# Mutating a nanobody against DinB

The target is the damage-inducible protein DinB from Cafeteria roenbergensis, possibly just one domain of it. The site is a largely helical surface of small and nonpolar residues, with a few aspartates and neighbouring stretches of loop and strand.

Target sequence: MRAHLIRMSQYHRWAGLRTFDAVAALPAPEAAAGLPFHSVQGTLFHLVLADALWLGRIAGAGAVPEVVPLSLEEAASLWQAERPEIWTEKAPGLDAMREMHDALCTAWDGLLDASTEDSLAAPFRYRNTRGDALEKVLGPVLAHVFNHGTHHRGQVSAALTAAGLPYPVLDLLYFMDAAA

Starting nanobody: QVQLVESGGGVVQTGDSLMLSCTVSGHTFSILSLGWFRQTPRKQREFVAAINADGSETIYGNSVKGRFTVSRDNAKNMVYLRMNSLKPEDTAVYFCAVLAIGQTDYARPEDYNYWGQGTQVTVSS

Folding the sequences together gives this model.
């Protein structure tokens, strides 16, 4: 499990940076795009904040990079909003979010370096954004984090195509060839 | 992947102060929570102190509260235990340890997955 999660963490950084680079060509990333988080900009902000929230749950709030400007409580409040537009309204600029993504991935690398197969198989206890107490196995939670990134990058790629722009090549095998 | 090396142990007199250091290897130090434990022969490891990743939260065992201070320097990959007003009952091997990722109970030695070799502290009457 550990070796696969390390690979997916490295892919998560690589794919995210390529996505931010491709989105830079979009003239209005804040425009409504028919996405669950309203816009391309809002979708990317949701990804960055989801990463920050999970990192804080797993390693404590003190492990979240300072470049992430919201407290975990402030980040969680966006999930409680009934309006998808809030994700666009609260989003920082693309360059700032790219920096946040890269810093969060450095923290993911450090977390996985400190992990063991036993720690990844262990119970993990946390509270969700509604305050419910939950218990999961830690390894699958990390898999969810990286899968969540892939899910929303697919939405962003579709929005780029709908805008008449090229989408980034994000195939995992392409990453593995480029890293060799 | 994480290695810990304690230093600063020795023989001191009752009432003295001593500072222990723990060097933590690797680039992961800034996301780790760390604890200090101590052990005498024929006893279980006793929780001494713990500190979270950014140093904003510290926790102490009841027997050392008010006398010991835990701190960290993330730039140097070091955690410290300053021990004041030492007593003969503080005589033990002191261990630095890393809390397993995802755990939140600082006082349980079972929840720590990397341990140093220990450093001996002896407090003479």
């Amino acid at each position: 499990m550990r070796a696969h999660l390390i690979r997916m963490s490295q892919y998560h950084r690589w794919a995210g940076l390529r996505t931010f680079d491709a989105v830079a060509a979009l003239p209005a990333p804040e425009a409504a795009a028919g996405l669950p988080f309203h816009s391309v900009q809002g979708t990317l902000f949701h990804l960055v904040l989801a990463d920050a929230l999970w990192l804080g749950r797993i390693a404590g709030a003190g492990a979240v990079p300072e470049v992430v400007p919201l407290s975990l409580e402030e980040a969680a409040s966006l999930w409680q909003a009934e309006r998808p537009e809030i994700w666009t309204e609260k989003a920082p600029g693309l360059d700032a979010m790219r920096e946040m993504h890269d810093a969060l991935c450095t923290a993911w690398d450090g977390l996985l370096d400190a992990s063991t197969e036993d720690s990844l198989a262990a119970p993990f206890r946390y509270r969700n954004t509604r305050g419910d107490a939950l218990e999961k196995v830690l390894g699958p939670v990390l898999a969810h984090v990286f899968n969540h990134g892939t899910h929303h990058r697919g939405q962003v790629s579709a929005a780029l195509t709908a805008a008449g722009l090229p989408y980034p090549v994000l195939d995992l095998l392409y990453f593995m060839d480029a890293a060799a | 992947q994480v290695q810990l090396v304690e230093s600063g142990g020795g023989v001191v007199q009752t009432g003295d102060s001593l500072m222990l250091s723990c060097t933590v290897s690797g680039h992961t130090f800034s996301i780790l929570s760390l604890g200090w434990f101590r052990q005498t022969p024929r006893k279980q490891r006793e929780f001494v102190a713990a500190i979270n990743a950014d140093g904003s939260e510290t926790i102490y065992g009841n027997s050392v509260k008010g006398r010991f201070t835990v701190s960290r320097d993330n730039a140097k990959n070091m955690v410290y235990l300053r021990m004041n007003s030492l007593k003969p009952e503080d005589t033990a091997v002191y261990f630095c340890a890393v809390l397993a990722i995802g755990q939140t109970d600082y006082a349980r030695p079972e929840d720590y997955n990397y341990w140093g070799q220990g450093t001996q502290v002896t407090v003479s009457s």

Every structure here, and every rise, fall or tie in binding, is computed rather than measured. Numbering runs sequentially along each chain, without an antibody numbering scheme. Each mutant is made from, and compared with, the best design so far, called the working design.

1. What does I31V do in the binder's CDR1 loop? Computed binding goes up, and Val31 is kept. Like isoleucine, valine nestles against the target's Ala63, Ala107, Gly110 and Leu111. The unchanged contacts don't explain the gain, though a smaller nonpolar side chain may fit more comfortably.

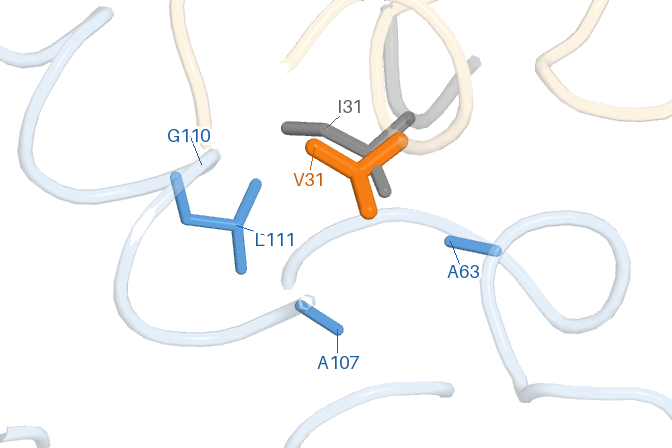
I31V beside target Ala63, Ala107, Gly110 and Leu111, with the old side chain gray, the new one orange and the target's residues blue. Each close-up shows one of several predicted models, with close polar atoms joined by dashes; the description keeps to bonds found in a majority of the models.

2. How does H27K, also in CDR1, fare? It gives a predicted gain and joins the working design. His27 lies against target Asp113; Lys27 also reaches Asp109 and hydrogen-bonds to Asp113 through its own backbone. Binder Thr28 gains contact with target Thr106, including a hydrogen bond to its backbone. A positive charge plausibly suits this acidic patch.

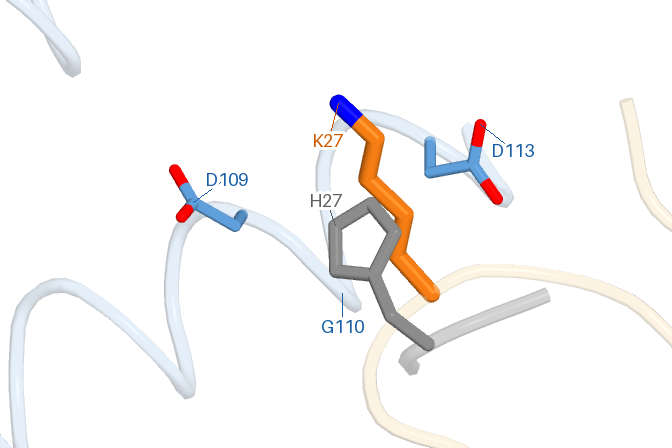
H27K with target Asp109, Gly110 and Asp113.

3. What happens with V31Y? Computed binding drops sharply, so valine stays. Tyrosine still meets target Ala107 and Leu111 but loses Ala63 and Gly110. Binder Lys27 and Thr28 lose their hydrogen bonds, though Gln103 gains one to the backbone of target Pro123. The bulky ring probably pushes CDR1 out of place.

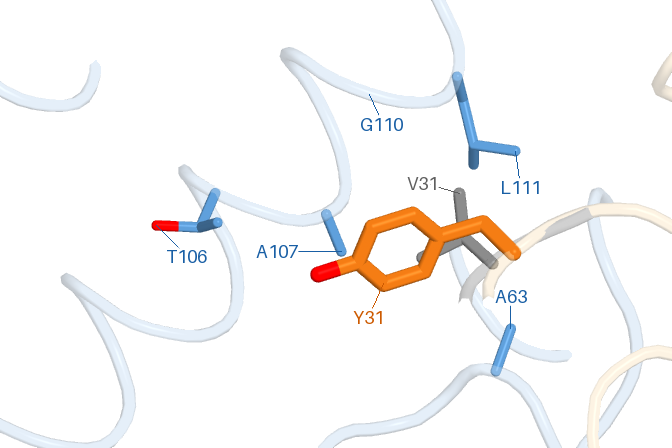
V31Y among target Ala63, Thr106, Ala107, Gly110 and Leu111.

4. What about T28S, D54N and I101F, spread over the three CDRs? The combination is predicted to be tolerated, but is not adopted. Ser28 gives up target Thr106 for Gly110, while Asn54 keeps aspartate's contact with Gly62. Phe101 retains Leu111 and trades Ser115 and Leu138 for Ile58, Ala59 and Ala114. Binder Tyr114 loses its hydrogen bond to target Ser115. Gains and losses may be cancelling.

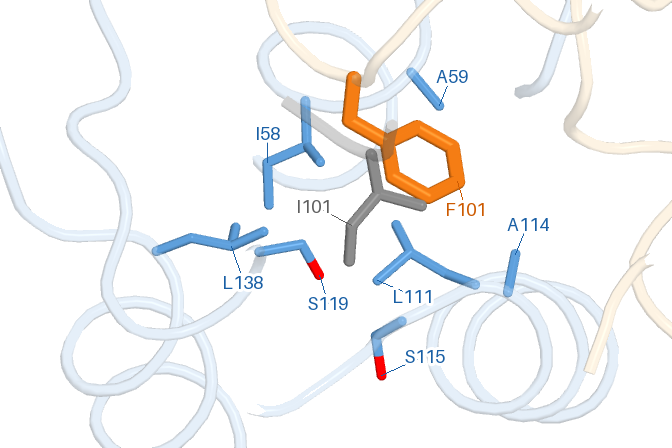
I101F with target Ile58, Ala59, Leu111, Ala114, Ser115, Ser119 and Leu138.

5. What is the effect of Y114G in CDR3? A large predicted loss leaves the working design unchanged. Binder Tyr114 rests on target Ala114 and Thr116 and hydrogen-bonds to the backbone of Ser115. Glycine makes no lasting contact, and binder Thr28 loses its packing with Thr106. The ring seems to provide support that a bare backbone cannot.

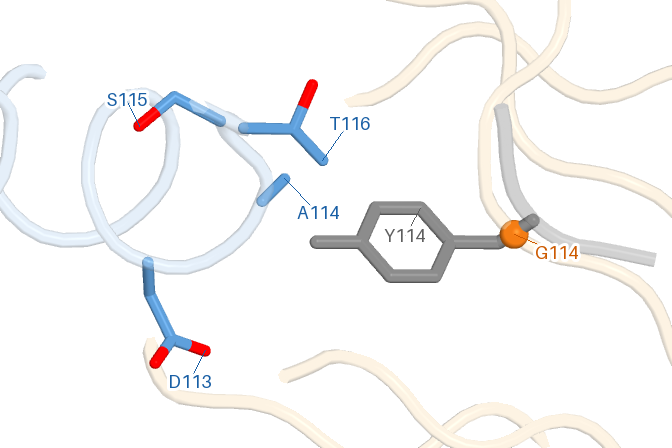
Y114G beside target Asp113, Ala114, Ser115 and Thr116.

6. How does D54N behave on its own? Computed binding holds steady, and Asp54 remains. Both side chains sit against target Gly62 and are similar in shape, so the charge at this CDR2 position appears to matter little.

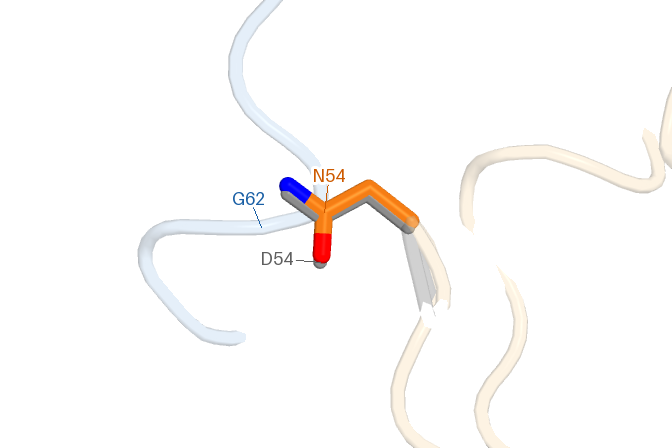
D54N next to target Gly62.

7. What comes of combining S33R, D54N and P109R? The trio is predicted to be advantageous, and all three are carried forward. In CDR1, Ser33 has no lasting target contact, whereas the longer Arg33 reaches Ala59 and hydrogen-bonds to its backbone. Asn54 stays on Gly62, and neither proline nor arginine at CDR3 position 109 engages the target consistently. Arg33 is a plausible source of the gain, but no mutant isolates it.

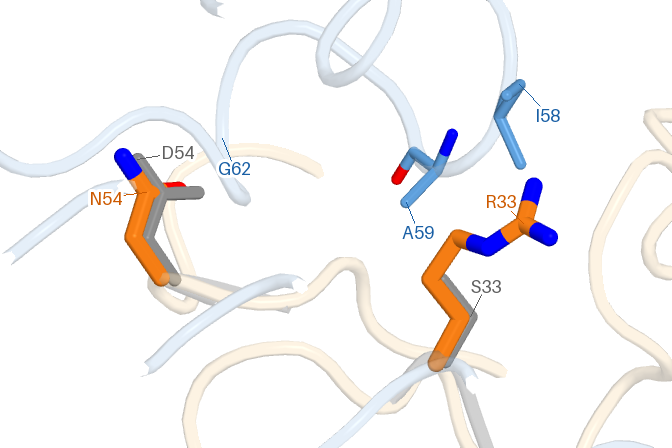
S33R and D54N with target Ile58, Ala59 and Gly62.

8. How does G102L play out in CDR3? It is predicted to be very damaging, so glycine stays. Binder Gly102 forms a backbone-to-backbone hydrogen bond with target Ile58, while the leucine mutant cannot be placed reliably on the target. So close an approach probably leaves little room for a side chain.

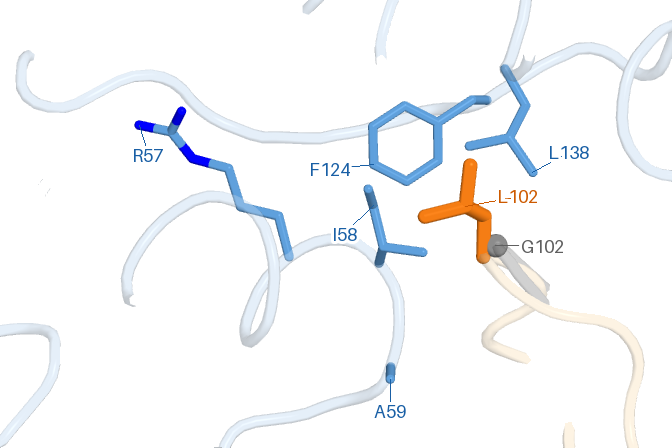
G102L, laid onto the earlier design's pose, with target Arg57, Ile58, Ala59, Phe124 and Leu138.

9. And G102E? Computed binding falls steeply, and Gly102 is retained. Again the modelled position is too uncertain to say what replaces the bond to target Ile58. With greasy and charged side chains faring alike, the likely issue is space, or a backbone shape that needs glycine.

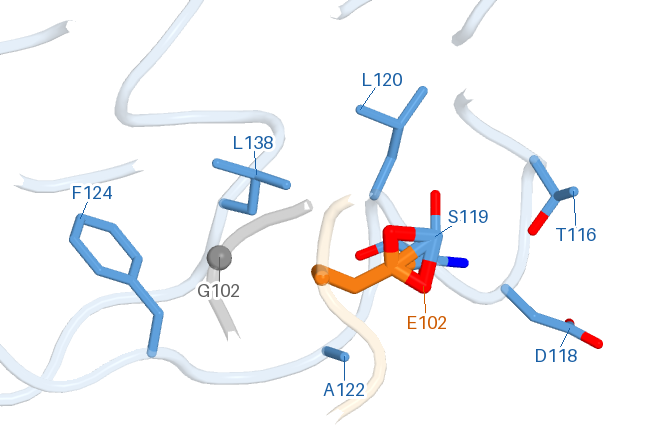
G102E with target Thr116, Asp118, Ser119, Leu120, Ala122, Phe124 and Leu138.

10. Where does G26R in CDR1 lead? To a predicted loss, and the mutant is set aside. Gly26 only grazes target Asp113, while Arg26 lies against it and forms a salt bridge. However, binder Lys27 loses its hold on that aspartate, and Thr28 loses its hydrogen bond to Thr106 as it picks up Gly110. The salt bridge apparently costs more than it brings.

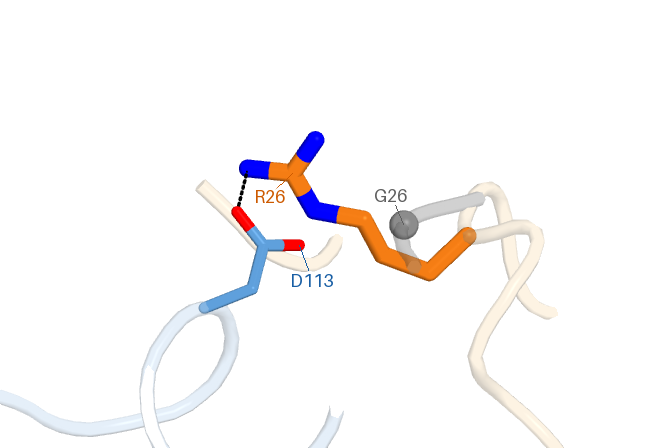
G26R beside target Asp113.

11. What does Y114F change? Computed binding is about level, and tyrosine stays. Phenylalanine keeps the contacts with target Ala114 and Thr116 but lacks tyrosine's hydrogen bonds to the backbone of Ala114 and Ser115. Read alongside Y114G, this suggests that the ring matters more than the hydroxyl.

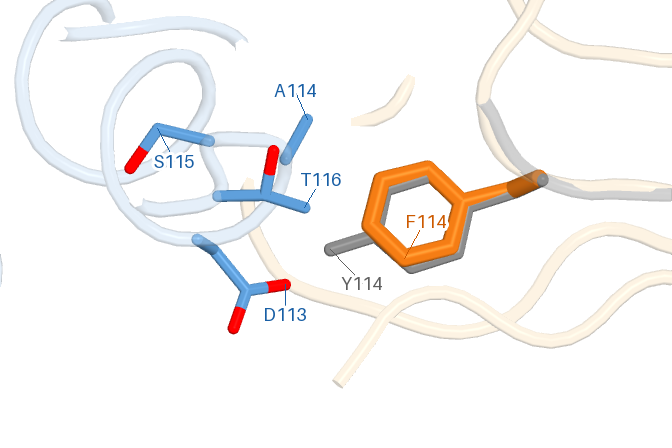
Y114F with target Asp113, Ala114, Ser115 and Thr116.

12. How about N113L, next door in CDR3? Computed binding goes down, so Asn113 is kept. Either side chain merely brushes target Ala114, Thr116 and Ser119. Yet binder Tyr114 loses its contact with Thr116 and its bond to Ser115, and Thr28 loses its packing with Thr106. The cost may be indirect, through unsettled neighbours.

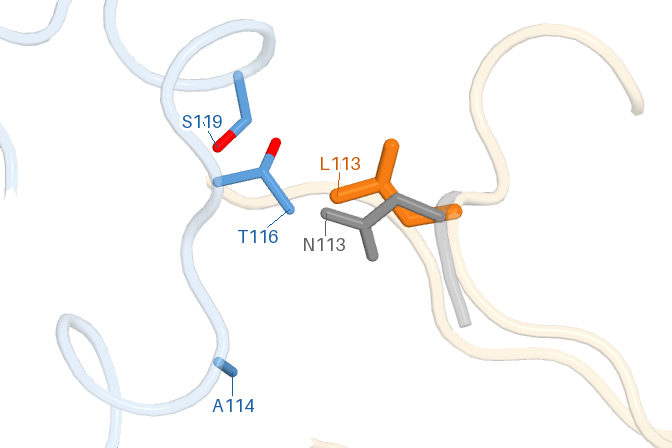
N113L near target Ala114, Thr116 and Ser119.

13. What follows from Q103T, also in CDR3? The mutation is predicted to be damaging and is dropped. Gln103 skims target Ala122 and Pro123, while the shorter, branched threonine skims Ile58 instead. Binder Val31 also loses target Ala63. These faint contacts explain little, though the nanobody may sit slightly differently.

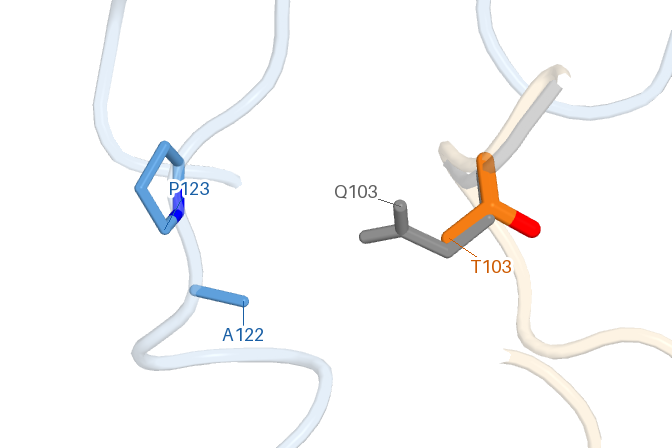
Q103T near target Ala122 and Pro123.

14. What does V31K do? It brings a large predicted loss, and Val31 remains. Valine sits among target Ala63, Ala107, Gly110 and Leu111, whereas the lysine mutant has no dependable modelled position. A long, charged side chain is probably a poor match for this tight, nonpolar spot.

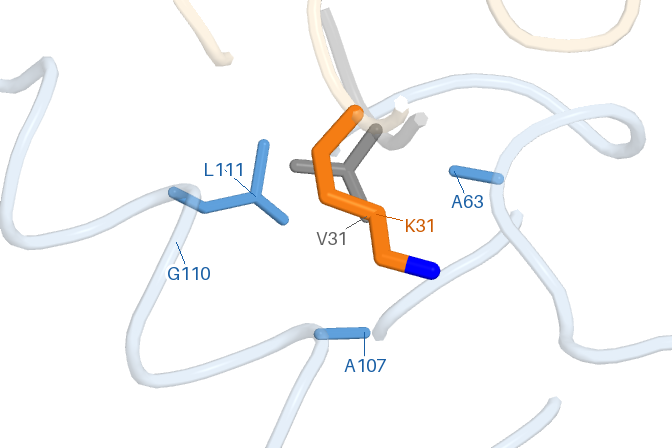
V31K with target Ala63, Ala107, Gly110 and Leu111.

15. What if K27H, V31I and R33S restore the starting CDR1? Computed binding goes far down, and the working design stands. His27 lets go of target Asp113, Ser33 lacks arginine's hydrogen bond and hardly reaches Ala59, and Ile31 keeps valine's partners. Binder Thr28 moves from Thr106 to Gly110 and Asp113, and Ile101 from Ser115 to Ala114. This fits the earlier gains, without showing each reversal's share.

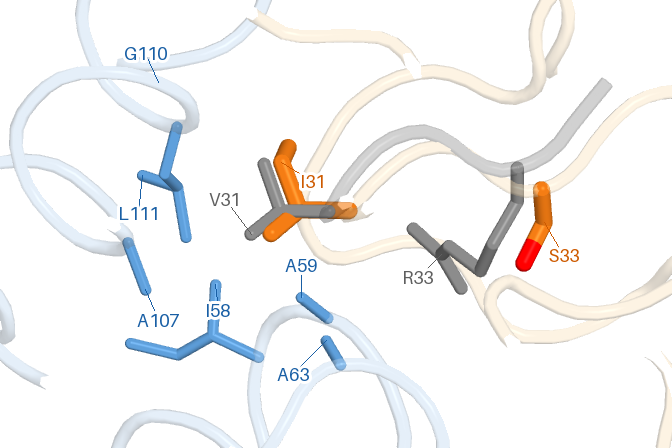
V31I and R33S with target Ile58, Ala59, Ala63, Ala107, Gly110 and Leu111.

The best design overall is mutant 7, carrying H27K, I31V, S33R, D54N and P109R. Its predicted binding is far better than the starting nanobody's, and its interface is modelled with confidence.

Final sequence: QVQLVESGGGVVQTGDSLMLSCTVSGKTFSVLRLGWFRQTPRKQREFVAAINANGSETIYGNSVKGRFTVSRDNAKNMVYLRMNSLKPEDTAVYFCAVLAIGQTDYARREDYNYWGQGTQVTVSS

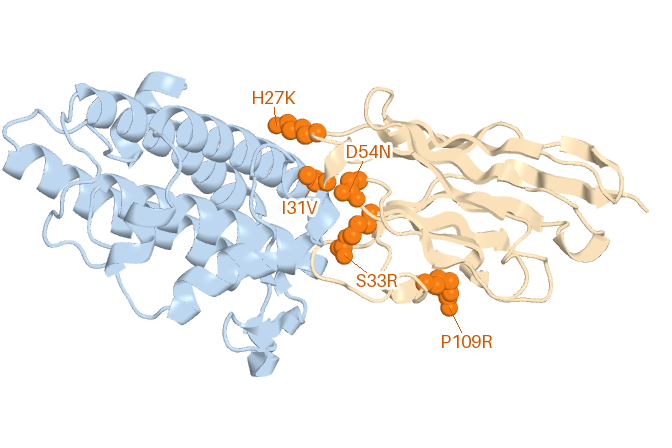
The whole final complex, with the target pale blue, the binder pale orange and side chains that differ from the start as orange spheres.

So what does this target want? In CDR1, the predictions favor a small nonpolar side chain at position 31, with valine the best tried, against target Ala63, Ala107, Gly110 and Leu111. They favor Lys27 beside target Asp113, in an arrangement that lets Thr28 bond to Thr106. Arg33 reaches the backbone of Ala59, though its benefit is seen only alongside other mutations. In CDR2, position 54 accepts aspartate or asparagine.

In CDR3, the predictions favor glycine at 102 for the close approach to target Ile58, and an aromatic ring at 114 over target Ala114 and Thr116. Nonpolar Ile101 covers Leu111 and Leu138. They argue against bulk or charge at 31, side chains at 102, removing the ring at 114, and an arginine at 26 that takes Asp113 from Lys27. Even the lightly engaged Gln103 and Asn113 fare better than the replacements tried.